The target is a LexA repressor DNA-binding domain-containing protein from Bacillales, or possibly one domain of it: MLTRRQREVLDAIITFTQENNYPPTVREIGSMIGSKSPSTVQDLLKKLKRKGFVTWEPKIPRTIRIIKRIERRVKHGTRGKEPDYRVC

The starting binder is a 90-residue miniprotein: SELEIELSEKIDPEKAEEELKKVAEVNRAEFRRFSGSRATFFYFRDKKAGISFRLVIRDGGSATLRAISDREIPEEILREILEALRRAQQ

The two are predicted to dock like this:
Amino acid sequence: MLTRRQREVLDAIITFTQENNYPPTVREIGSMIGSKSPSTVQDLLKKLKRKGFVTWEPKIPRTIRIIKRIERRVKHGTRGKEPDYRVC
Amino acid sequence: SELEIELSEKIDPEKAEEELKKVAEVNRAEFRRFSGSRATFFYFRDKKAGISFRLVIRDGGSATLRAISDREIPEEILREILEALRRAQQ
Repeated sequence: MLTRRQREVLDAIITFTQENNYPPTVREIGSMIGSKSPSTVQDLLKKLKRKGFVTWEPKIPRTIRIIKRIERRVKHGTRGKEPDYRVC
Repeated sequence: SELEIELSEKIDPEKAEEELKKVAEVNRAEFRRFSGSRATFFYFRDKKAGISFRLVIRDGGSATLRAISDREIPEEILREILEALRRAQQ
């Protein structure tokens, strides 16, 4: 089970990699999740790695890889009859 | 809870920043902009509500809004963000 901050980090990695075609650095992850502390991001990454969601090569930048996917529900559009549908 | 909304309307990142800052100020939320090589990213966090939003606006004009919450996603703040994005449409 991931905490909200752990989910935010994982989502940041997925989103950044999808948009740029290379993984983010620790600093870039920090910017995307609003963290002022690189050690906080590193601790969150370590927890994600321990839980089997990500891995990386030590001391080599831009090597973070997603190992385990999280299934997500997607709501399309900003208009429509079903704007109240939410994913829990 | 998590929610992902694909916005098919083209969003102007400069106008979106302007409008989302207003929503952040009203809600006393944290707001940041980060520019990547091919997309603009916005981060919006309301600590009291336990919710974070991330917006990606791509060079092609499409945008994706994601919400990540400890609890059920508050409809009021989601509506405010979606209205701000509607005002930022090109």

The site spans a helical face of the target, from Arg4 to Gly34, and strand and loop residues between Ile70 and Cys88. Every structure and binding outcome here is a prediction from modeled complexes, and none is a measurement.

With Phe34Lys and Tyr43Ser in the binder, predicted affinity falls. These substitutions replace aromatic rings on strands 2 and 3 with polar side chains. Neither the starting design, our first parent sequence, nor the variant docks convincingly, so there are no reliable contacts to compare.

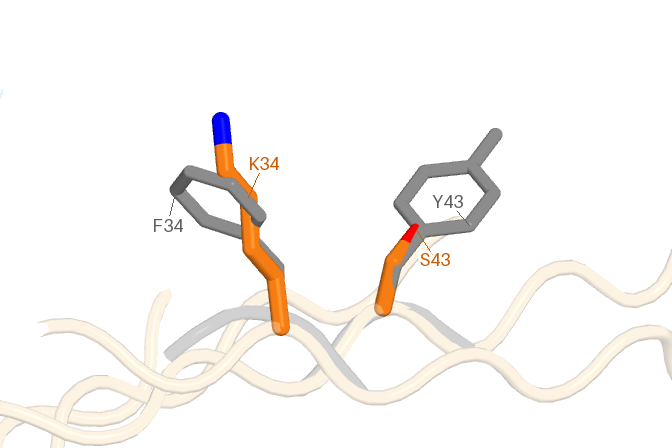
Tyr43Ser and Phe34Lys, with the old binder laid onto the new pose and no target residue near enough to draw; close-ups show old side chains in gray, new ones in orange and target residues in blue. Throughout, dashed lines are the polar contacts of just the one model drawn; only those that persist from model to model count as bonds in the text.

Glu9Ile, in a loop, together with Phe34Lys is predicted to weaken binding. The pose is again uncertain. Lys34 is common to both variants and may be unwelcome, but neither isolates it.

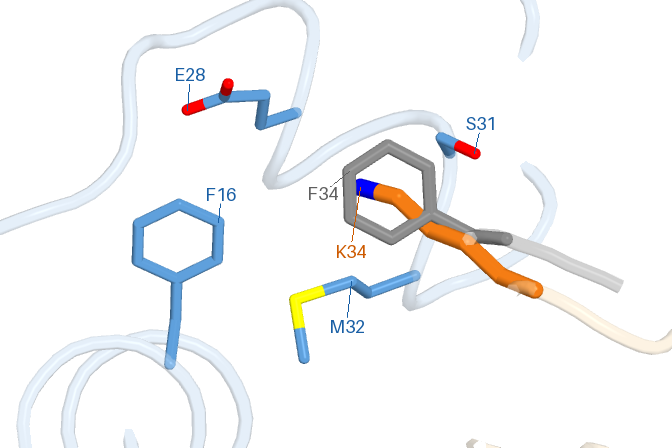
Phe34Lys with target Phe16, Glu28, Ser31 and Met32.

The binder carrying Arg54Trp is a comparable predicted hit to the parent sequence. Trading a positive charge for a large ring on strand 4 leaves the docking unresolved, so we learn little about the position.

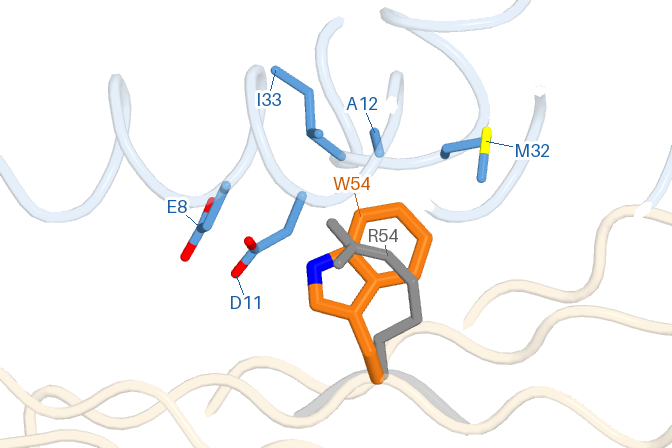
Arg54Trp with target Glu8, Asp11, Ala12, Met32 and Ile33.

Against the parent sequence, Glu4Lys ranks about equally for predicted binding. It reverses a charge on strand 1 without producing a dependable pose.

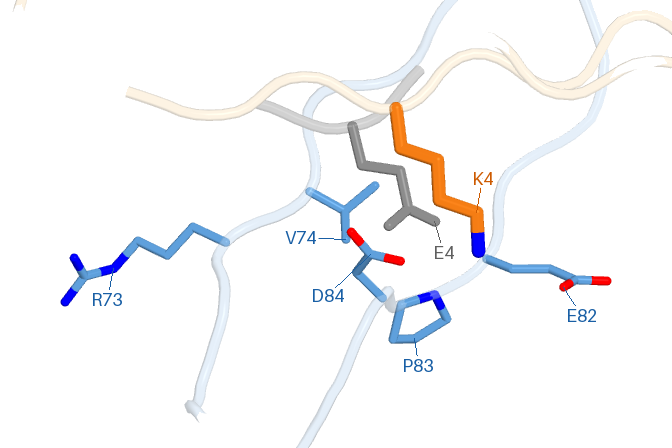
Glu4Lys with target Arg73, Val74, Glu82, Pro83 and Asp84.

When Tyr43Met and Ile68Leu go in together, predicted affinity holds. Both keep hydrophobic bulk, on strands 3 and 5, though the binder's placement remains in doubt.

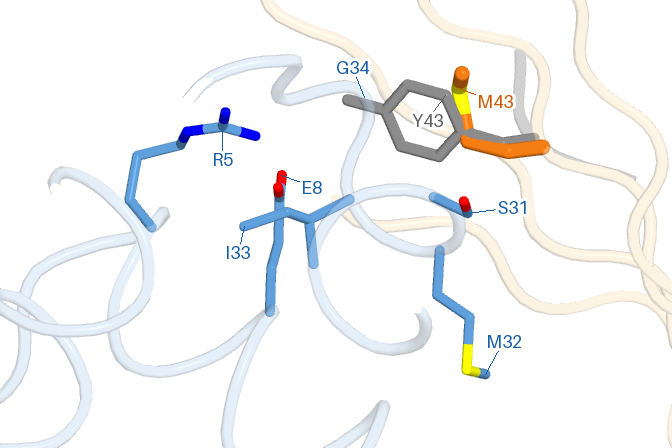
Tyr43Met with target Arg5, Glu8, Ser31, Met32, Ile33 and Gly34.

Phe34Ser is predicted to leave binding essentially unchanged, still without a trustworthy pose. Loss of this ring alone therefore seems not to explain the Phe34Lys variants, where the lysine or the accompanying substitutions may be responsible.

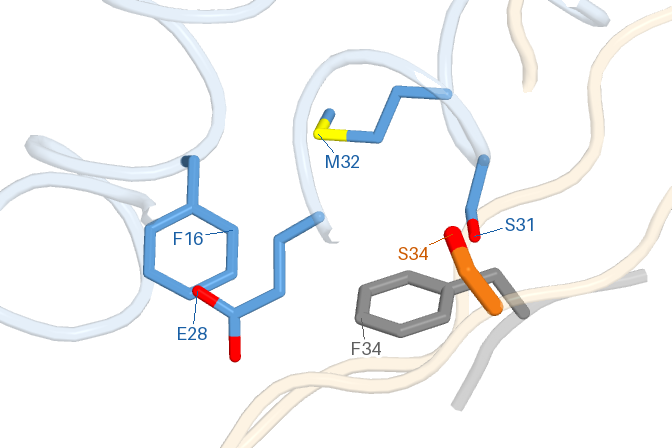
Phe34Ser with target Phe16, Glu28, Ser31 and Met32.

Val56Ala makes a weaker predicted hit than the parent sequence. No reliable contacts explain this, but β-branched valine favors strands more than alanine does and may help support strand 4.

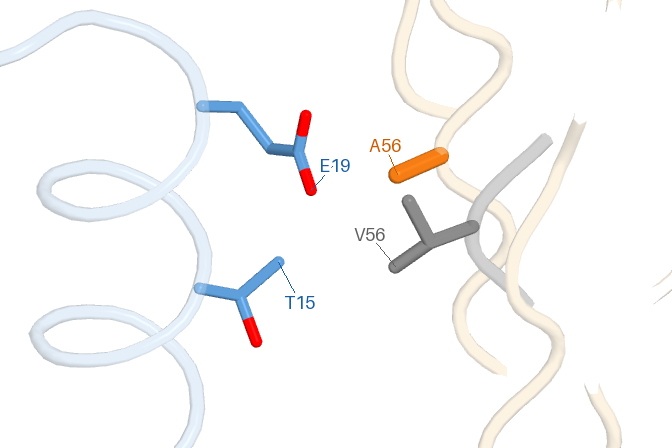
Val56Ala with target Thr15 and Glu19.

The variant combining Val56Arg with the loop substitution Glu72Gln ranks lower for predicted binding. That also fits a preference for valine at 56, although the second change and the unsettled pose leave the cause open.

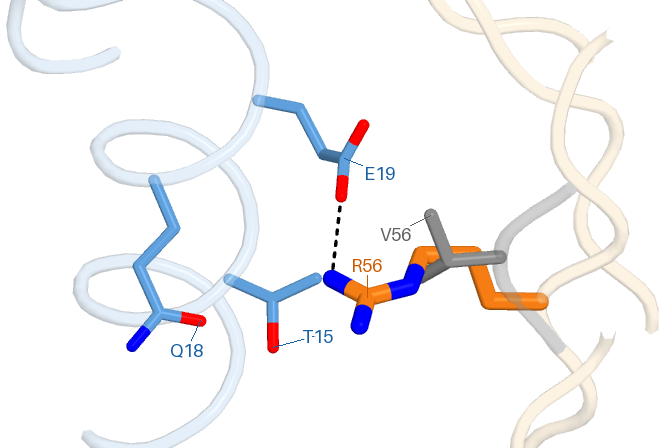
Val56Arg with target Thr15, Gln18 and Glu19.

With Arg66Lys on strand 5, predicted affinity drops. The charge is retained, so arginine's reach or its broader hydrogen-bonding group may matter, but there is no credible pose in which to check.

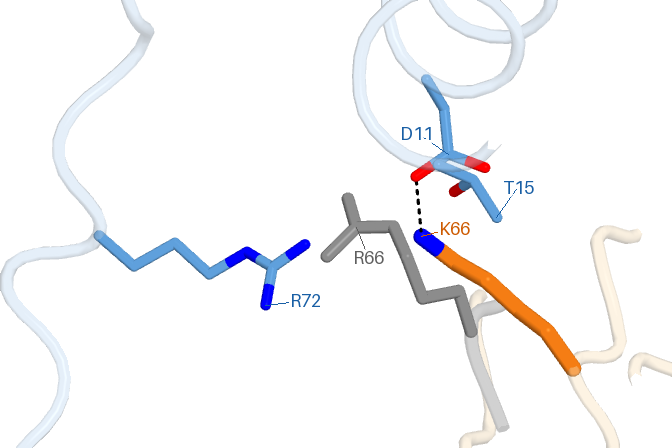
Arg66Lys with target Asp11, Thr15 and Arg72.

Arg32Ala is predicted to strengthen binding greatly, and the model now places the binder with confidence. Ala32, on strand 2, only grazes target Ser31 and Gly34, so the benefit probably comes from what is removed. A long, charged arginine may have kept the sheet from settling against the target. This variant becomes the parent sequence.

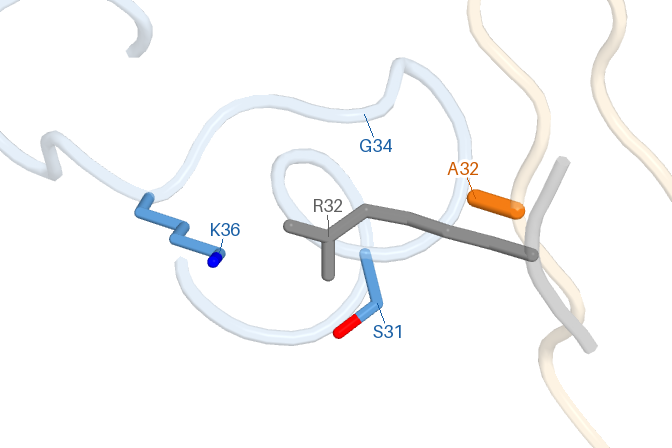
Arg32Ala with target Ser31, Gly34 and Lys36.

The binder with Arg58Gln is a far weaker predicted hit than this new parent. Arg58, on strand 4, lies against target Glu19 and forms a salt bridge with it. Neutral glutamine cannot supply that charge pairing, and the well-defined pose disappears, which suggests the pair anchors the complex.

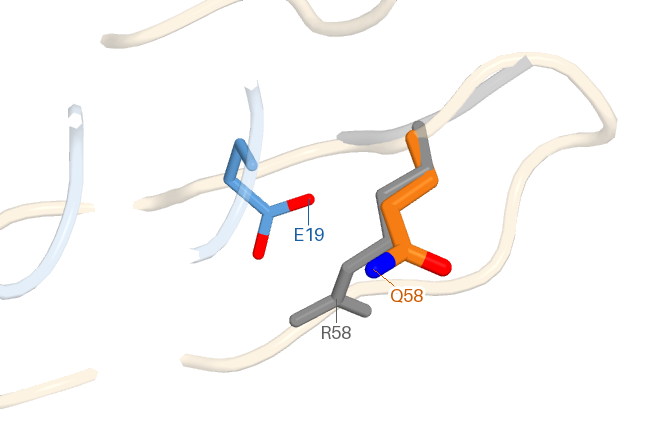
Arg58Gln beside target Glu19, with the variant laid onto the earlier design's pose.

Ser69Ala ranks above the parent sequence for predicted binding. This strand 5 residue hydrogen-bonds to target Arg7 through its backbone, so alanine keeps the bond. Elsewhere, the backbone of binder Ile51 gains a hydrogen bond to target Arg4, while binder Asp70 loses its salt bridge to Arg7. The sheet may be seating a little differently, though this exchange does not clearly explain the gain. Ala69 is carried forward.

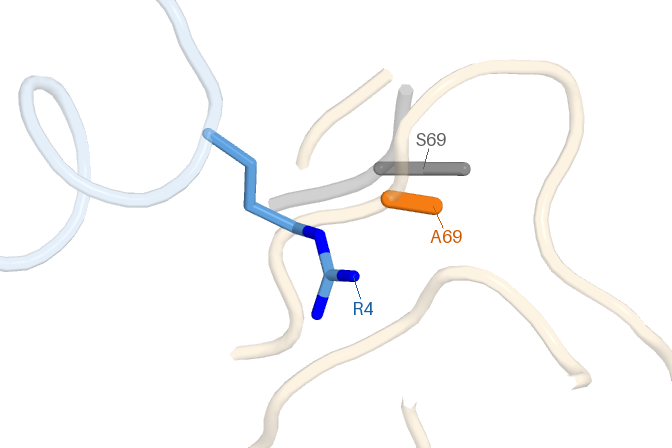
Ser69Ala with target Arg4.

When Ser8Lys and Phe41Tyr are added, predicted affinity rises. In the binder's loop, Ser8 has no persistent contact, whereas the longer Lys8 reaches target Gly77 and Thr78. On strand 3, Tyr41 preserves the ring's packing against target Thr15, Glu19 and Met32 and adds a hydrogen bond to Asn20, as its hydroxyl allows.

Binder Glu4 also gains a salt bridge to target Arg72 and packing against Val74, and binder Arg38 now hydrogen-bonds to the backbone of target Glu19. Either substitution, or both, could be responsible for the improvement, and the pair joins the parent sequence.

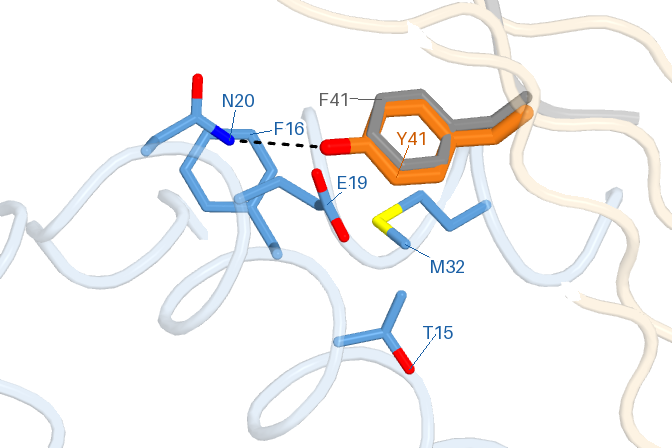
Phe41Tyr with target Thr15, Phe16, Glu19, Asn20 and Met32.

Arg54Tyr is predicted to weaken binding sharply. Arg54 forms a salt bridge with target Asp11, hydrogen-bonds to the backbones of Glu8 and Met32, and rests against Ala12, Thr15 and Met32. Tyrosine engages only Glu8, by packing and a hydrogen bond.

Binder Tyr43 loses its own hold on that glutamate, and binder Arg38 loses its bond to target Glu19. New packing of binder Val56 on target Thr15, and binder Ile73 on target Val87, does not compensate. I suspect the rigid ring disrupts its neighbors in the docked interface, a cost that tryptophan might not have revealed in a binder with no settled pose.

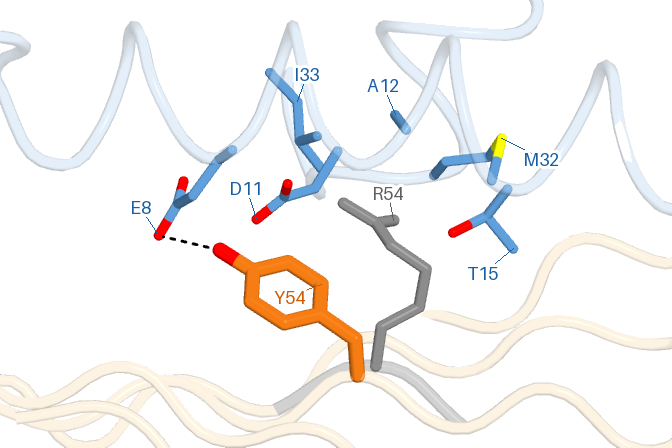
Arg54Tyr with target Glu8, Asp11, Ala12, Thr15, Met32 and Ile33.

Asp46Gln gives a predicted hit comparable to the parent sequence. Either side chain at this strand 3 position merely brushes target Arg4, so the charge seems to contribute little. A hydrogen bond from binder Glu75 to target Tyr85 is lost without evident cost, and the parent sequence stays as it is.

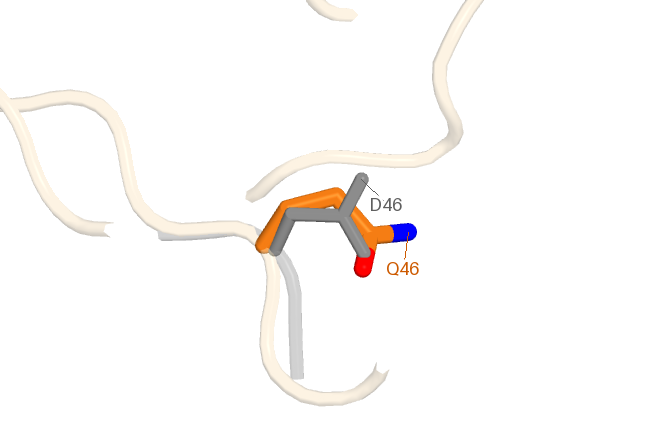
Asp46Gln, with no target residue near enough to draw.

Leu3Met ranks about level with the parent sequence for predicted binding. Leu3, on strand 1, sits against target Tyr85, while methionine makes only glancing contact with target Arg73 and Lys75. That leucine packing appears dispensable, but the substitution offers no advantage and is not kept.

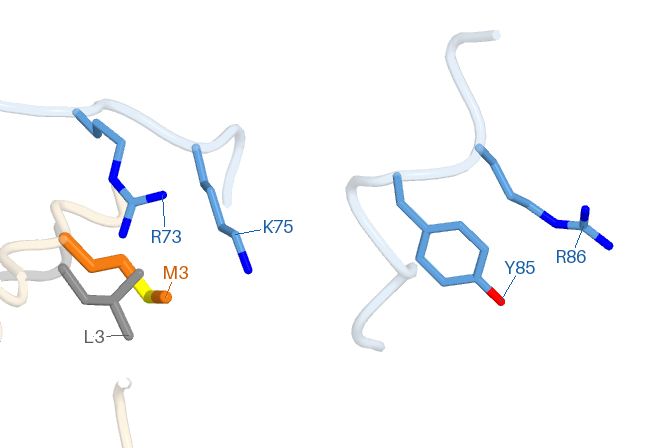
Leu3Met with target Arg73, Lys75, Tyr85 and Arg86.

With Arg54Ala, predicted affinity holds. Alanine gives up the arginine's whole network and scarcely reaches target Asp11, while binder Val56 gains packing on target Thr15. Binder Glu6 also loses its backbone hydrogen bonds to target Lys75 and Gly77, and binder Lys8 its contact with Gly77.

The contacts do not explain why so much can go at so little cost. The result does suggest that tyrosine's penalty comes from the ring it introduces more than from the arginine it removes. The parent sequence retains Arg54.

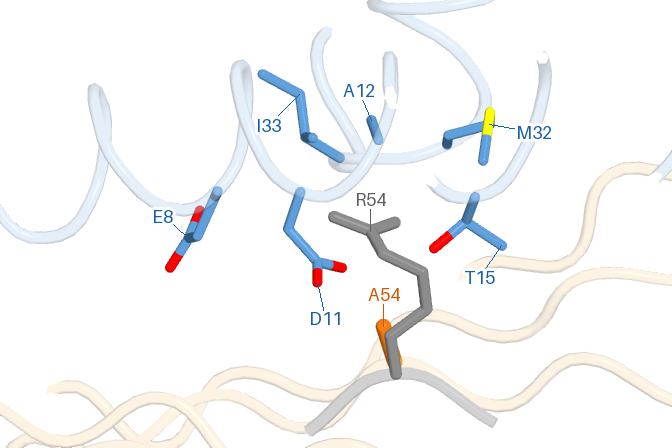
Arg54Ala with target Glu8, Asp11, Ala12, Thr15, Met32 and Ile33.

The best design overall carries Ser8Lys, Arg32Ala, Phe41Tyr and Ser69Ala. It has a confidently modeled interface and is predicted to bind far better than the start: SELEIELKEKIDPEKAEEELKKVAEVNRAEFARFSGSRATYFYFRDKKAGISFRLVIRDGGSATLRAIADREIPEEILREILEALRRAQQ

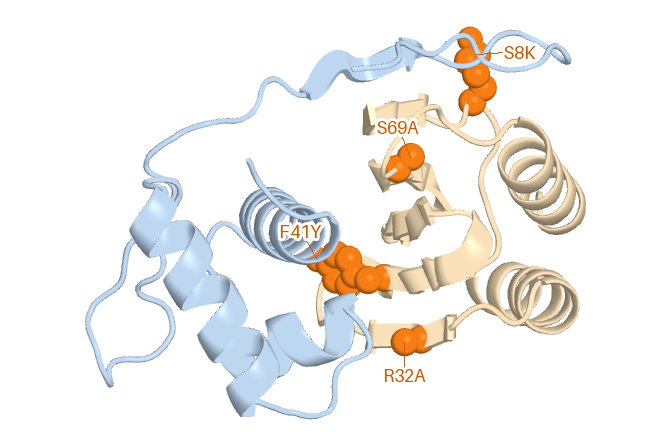
The final complex, with the target in pale blue, the binder in pale orange and side chains that differ from the start as orange spheres.

For this target, the predictions favor a sheet laid across the helical face, with a small side chain at binder position 32 and an arginine at 58 to pair with target Glu19. These two have the strongest support. Alanine is preferred over serine at 69, where the backbone makes the contact. Lys8 and Tyr41 are favored as a pair, one reaching the target's loop at Gly77 and Thr78, the other combining ring packing with a hydrogen bond to target Asn20.

In the final model, binder Phe34 and Tyr43 join Tyr41 around target Met32, binder Ile68 lies along the first helix, and binder Val56 meets target Glu19. Binder Arg54 and Arg66 both pair with target Asp11. Strand 1 extends the interface through backbone bonds to target Lys75, Gly77 and Cys88, and its Glu2 and Glu4 pair with target Arg7 and Arg72. Keeping Val56 and Arg66 looks prudent, although that evidence comes from uncertain poses.

The predictions argue most strongly against arginine at binder position 32, glutamine at 58 and tyrosine at 54, and more tentatively against lysine at 34. They tolerate methionine at 3, glutamine at 46 and alanine at 54, so even a residue with many modeled contacts can be replaceable if its substitute fits.